The target is glycerol kinase from Bacteroidota, possibly a single domain of it.

Target sequence: MKYVSTTALAKEREIDSKELFNEFKKKGWLIKKEGIWTLTKEGKIAGGNTKYNPRYGDYVVWPINLDINQKINKSDKINSSTIGKEFSISAQKINTILAELGWIEKSNVGGWNVTKFGSKNGGIELEAQNGSPYVIWDKSILKNRSFLDSINVATGNNYKENNLSSNEKYTDVDEYRQKYSADYRTQDGHRVRSRAEAMIDDYLYRNGIAHAYERRLPGIDEDVLSDFYILKGNVFIEFWGLEENEKYAARKKKKLEIYAREGFSLIELNDKDIQSIDDILPRKLKKYGINIS

Starting binder: DDDDDDIEEFMKLVYAFLTDEEKDVSQDLLEDDDDETLADSVRRSRRVFRNFYRYLMEEVKDPELRRRIRRLYRRVMRKLRRKLQ

Every verdict on binding is a prediction from a modelled interface, with structures and outcomes computed rather than measured.

The first trial puts D28E/D35Q on the binder, and predicted affinity decreases relative to the starting design, which remains the incumbent. Binder D28, in helix 2, hydrogen-bonds to the backbone of target T6 and T7 and rests against F21, while loop residue D35 forms a salt bridge with target K25. The variant cannot be placed reliably on the target. Glutamate may be too long for the backbone site, and glutamine lacks the charge that suits K25, but either replacement could be responsible.

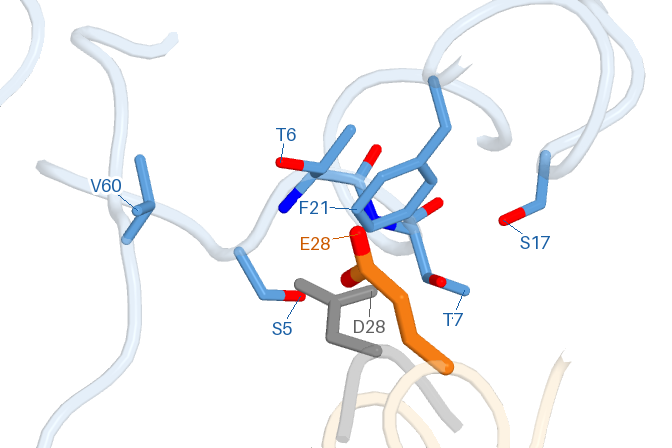
D28E, overlaid on the earlier pose near target T6, T7 and F21, with the old side chain gray, the new one orange and target residues blue. The close-ups each come from a single predicted structure, whose polar contacts are dashed; the text follows the consensus of the predictions, so the two can differ.

In trial 2, D33F/D34P pushes predicted binding downward. In the incumbent's loop, D33 pairs with target K25 and lies against W37, and D34 pairs with target K18. No dependable binding mode emerges for the variant. Plausibly, the loop loses too much negative charge opposite these lysines, or proline restricts its shape.

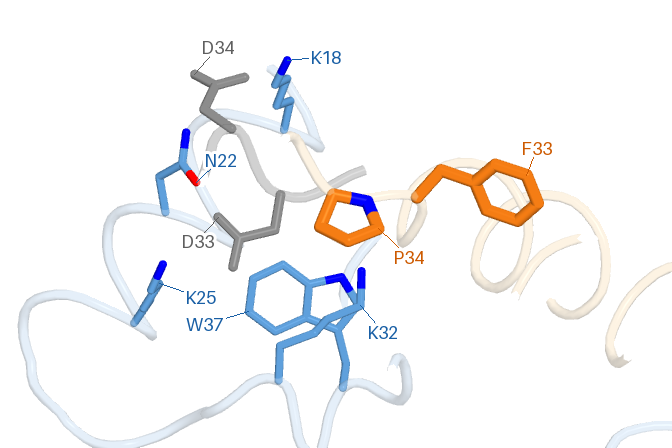
D33F/D34P, overlaid on the earlier pose among target K18, K25 and W37.

Per the model, L29F/E31L in trial 3 probably leaves recognition of the target intact, and the incumbent stays. In binder helix 2, F29 keeps leucine's contact with target Y56 and adds Y59. In the loop, L31 retains target F21 and the backbone hydrogen bond to K32, but exchanges K18 and W37 for S17. Nearby, binder S26 picks up target Y56, while binder D28 and D33 lose some packing. The gains and losses may simply cancel.

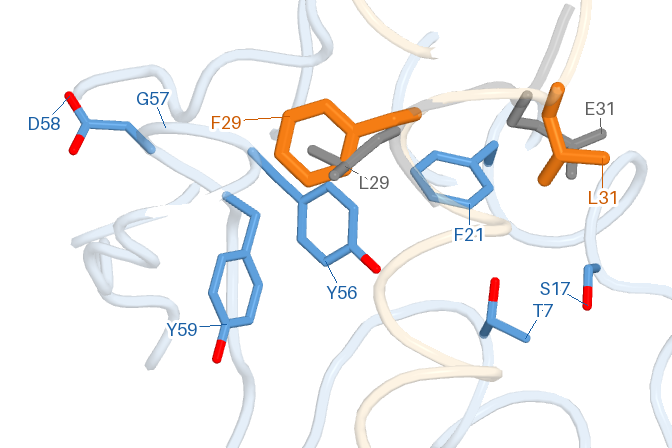
L29F/E31L beside target S17, F21, Y56 and Y59.

Trial 4 examines E22D/E36D, and the predicted result is parity with the incumbent, so neither replacement is kept. Both side chains shorten while holding their salt bridges: D22 in helix 2 with target R55, and D36 in the loop with target K32. D22 also hydrogen-bonds to and touches target Y56, without evident benefit. Either length of acid appears acceptable here.

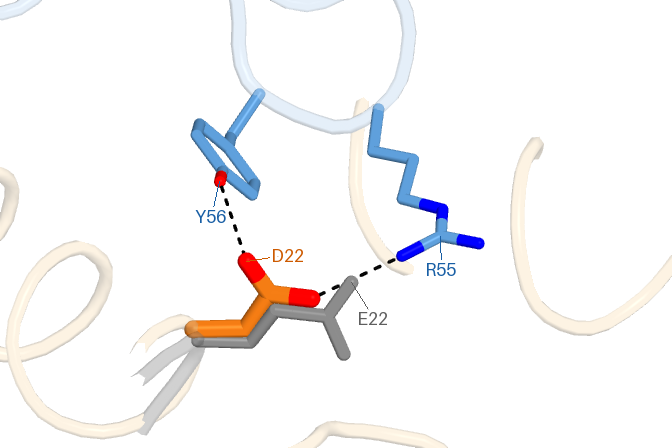
E22D beside target R55 and Y56.

With V25K/Y55L in trial 5, affinity for the target will probably decrease. Binder V25, in helix 2, sits against target Y56 and Y59. Binder Y55, in helix 3, lies along target R55 and hydrogen-bonds to it. The variant's placement is too uncertain to read new contacts. Lysine brings a long, charged chain to an aromatic patch, and leucine has neither tyrosine's ring nor its hydroxyl, so both are plausible liabilities.

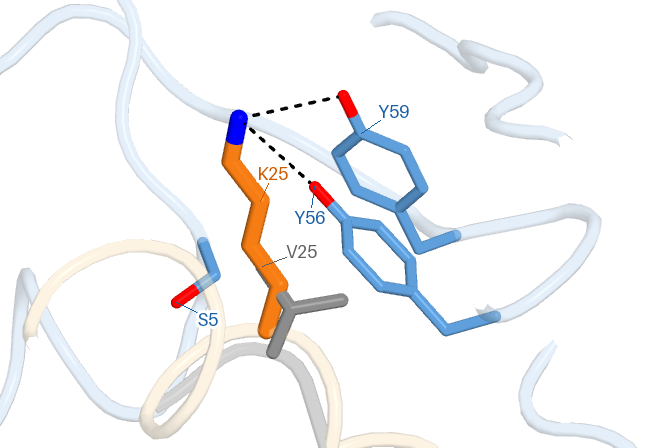
V25K near target Y56 and Y59.

Trial 6 puts L29N/D34P on the binder, and predicted affinity falls below the incumbent's. Asparagine replaces a hydrophobic contact with target Y56, and proline removes the acid facing target K18. Again the model finds no trustworthy arrangement. D34P has now appeared in two losing variants, which casts suspicion on it without isolating its effect.

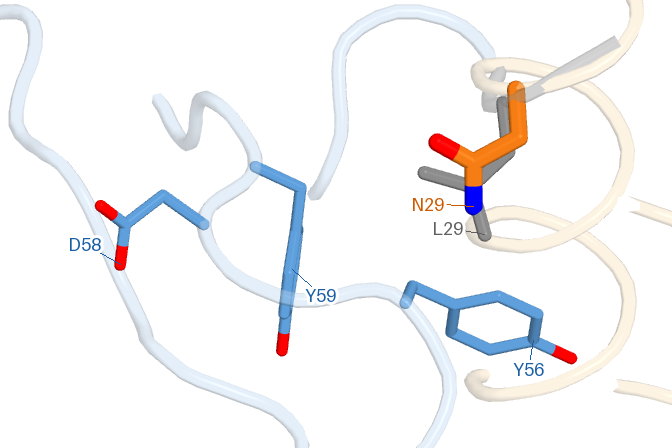
L29N near target Y56, D58 and Y59.

In trial 7, E22H/R44N pushes predicted binding sharply upward, and this variant becomes the incumbent. Binder R44, in helix 3, sat close to the like-charged target K32. N44 keeps the contact with target G35 without that positive charge. H22 gives up the salt bridge to target R55 and only grazes N53 and Y56, while binder E31 gains packing against target W37. Relief of repulsion is an appealing explanation, although neither replacement is tested alone.

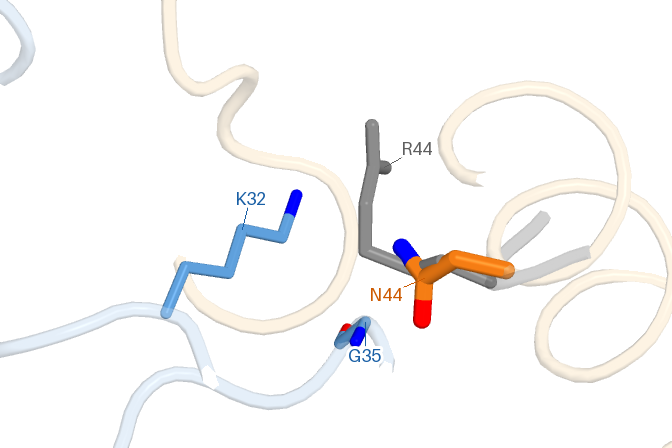
R44N beside target K32 and G35.

Per the model, L18Y/F52S in trial 8 probably leaves recognition about where it was, and the incumbent stands. Binder loop residue L18 only brushed target Y56, and tyrosine finds no lasting contact. In helix 3, S52 loses phenylalanine's packing against the same target residue. Elsewhere, binder D40 meets target E34, and binder N44 hydrogen-bonds to the backbone of target G35. The ring at position 52 seems dispensable, unless these gains mask its loss.

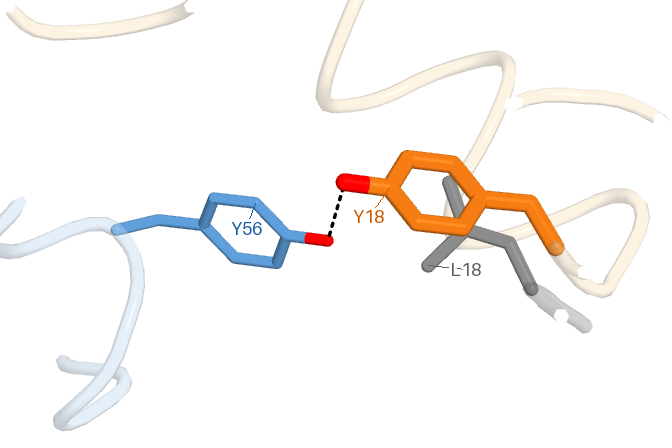
L18Y near target Y56.

Trial 9 examines V25Q/E36Q, and the predicted result is a large loss relative to the incumbent. Where valine touched target Y59, Q25 reaches N53, Y56 and Y59 and hydrogen-bonds to N53. Binder E21 also gains a salt bridge to target K51. However, Q36 keeps only a hydrogen bond to target K32 in place of a salt bridge, binder D28 loses its hold on target T6, and binder D24 loses packing against target K11. The new contacts apparently cannot make up for weakening the established ones.

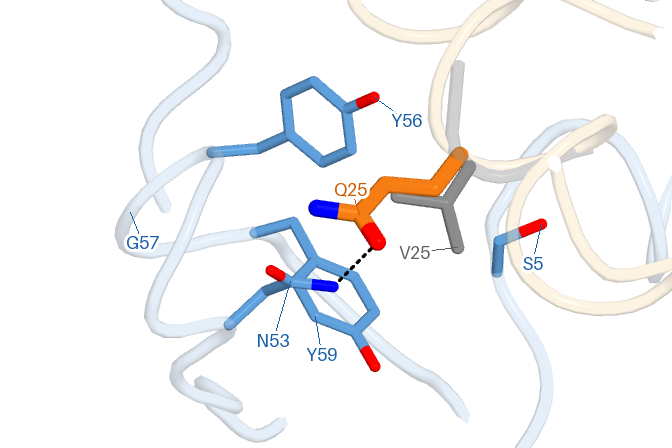
V25Q among target N53, Y56 and Y59.

With E31R/F52S in trial 10, predicted affinity stays put, and so does the incumbent. Binder R31 preserves glutamate's packing against target K18, F21 and W37 and its backbone hydrogen bonds to K32 and W37, and adds a hydrogen bond to S17. The salt bridge to target K18 passes from binder D34 to binder D32, while S52 makes only glancing contact with target Y56. Position 31 seems to tolerate charge reversal, perhaps because it works mainly through its backbone and the aliphatic part of its side chain.

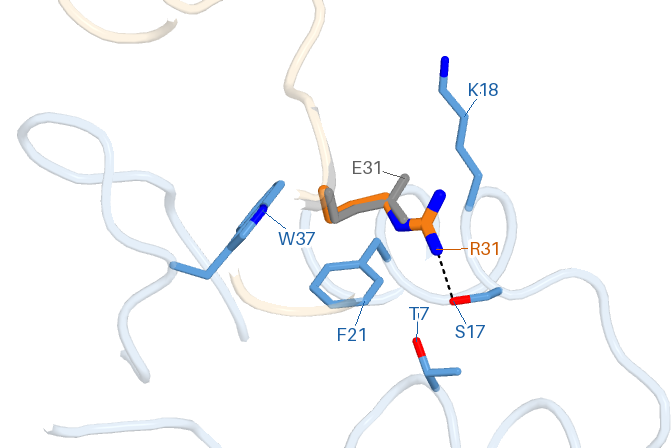
E31R among target S17, K18, F21 and W37.

Trial 11 puts D34L/E36Q on the binder, and predicted affinity drops far below the incumbent's. L34 trades the salt bridge with target K18 for contact with target N22, and Q36 again offers target K32 only a neutral hydrogen bond. Both variants carrying E36Q fare badly, whereas the one with E36D held level. This suggests that negative charge matters at position 36, though each had a second replacement.

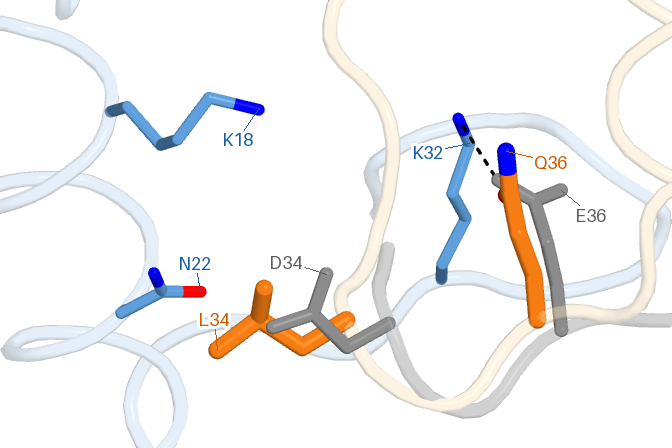
D34L/E36Q beside target K18, N22 and K32.

In trial 12, K23E/F52R pushes predicted binding steeply downward. Binder K23, in helix 2, has no persistent target contact, and F52 rests on target Y56. The model cannot settle on a placement for the variant. Since serine was tolerated at position 52, losing the ring is an unlikely explanation by itself. Arginine may be repelled by target R55, although an indirect effect of K23E remains possible.

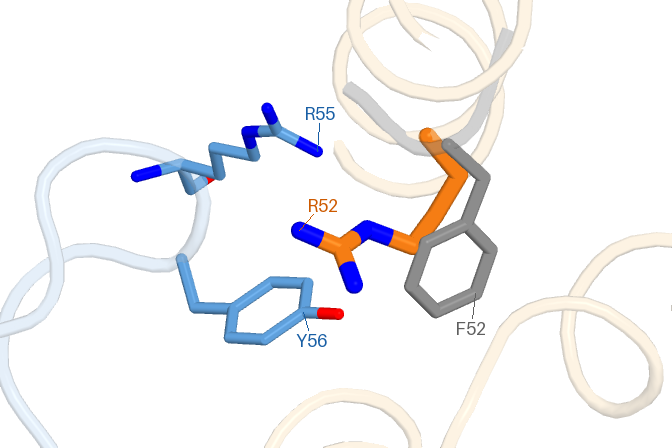
F52R, overlaid on the earlier pose near target R55 and Y56.

Per the model, D35I/Y55F in trial 13 probably impairs recognition severely, leaving no reliable complex to inspect. Isoleucine removes the loop's D35 salt bridge to target K25. Phenylalanine retains the ring that lies against target R55, dropping only the hydroxyl. The lost charge looks the likelier cause, and would fit trial 1, but binder Y55 was also replaced in the losing trial 5.

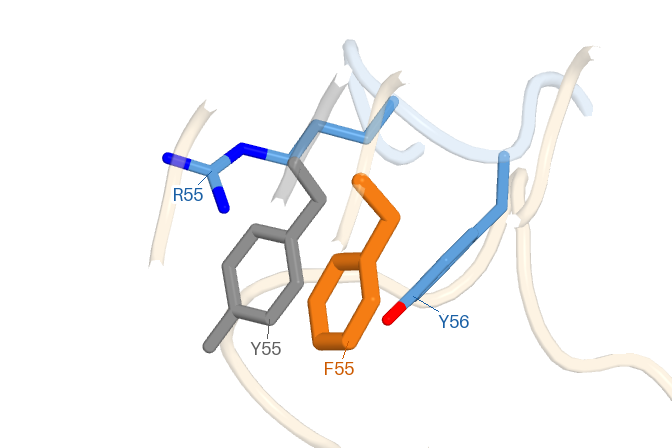
Y55F, overlaid on the earlier pose near target R55 and Y56.

Trial 14 examines E31R/F52E, and the predicted result is a gain, making this variant the incumbent. R31 repeats its contacts from trial 10. Binder E52 keeps contact with target Y56 and adds a salt bridge to target R55, while binder H22 and V25 also settle against target Y56. This variant differs from that of trial 10 only at position 52, so glutamate earns the credit over serine, probably through its pairing with R55.

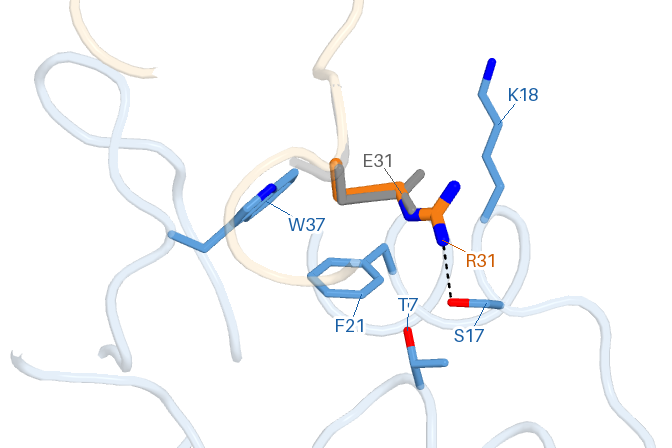
E31R beside target S17, K18, F21 and W37.

The best design overall carries E22H/E31R/R44N/F52E. It has a confidently modelled interface and is predicted to bind far better than the start.

Final binder: DDDDDDIEEFMKLVYAFLTDEHKDVSQDLLRDDDDETLADSVRNSRRVFRNEYRYLMEEVKDPELRRRIRRLYRRVMRKLRRKLQ

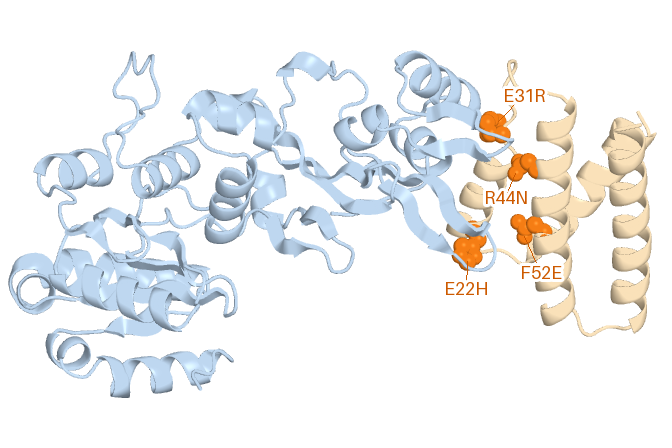
The final complex, with the target pale blue, the binder pale orange and side chains that differ from the start as orange spheres.

The predictions favor a binder that meets this target's positive charges with acids: D24 for target K11, D32 or D34 for K18, D33 and D35 for K25, glutamate or aspartate at 36 for K32, and E52 for R55. They favor keeping the short D28 at the backbone of target T6 and T7, hydrophobic side chains at binder positions 25 and 29 against target Y56 and Y59, and binder Y55 along target R55. Position 31 accepts varied chemistry that can pack against target F21, and position 44 appears to suit a neutral, polar residue beside target G35. Though inferred from paired replacements, the changes to avoid are removing the loop's acids, putting lysine or glutamine at 25, and placing positive charge at 44 or 52, close to target K32 and R55.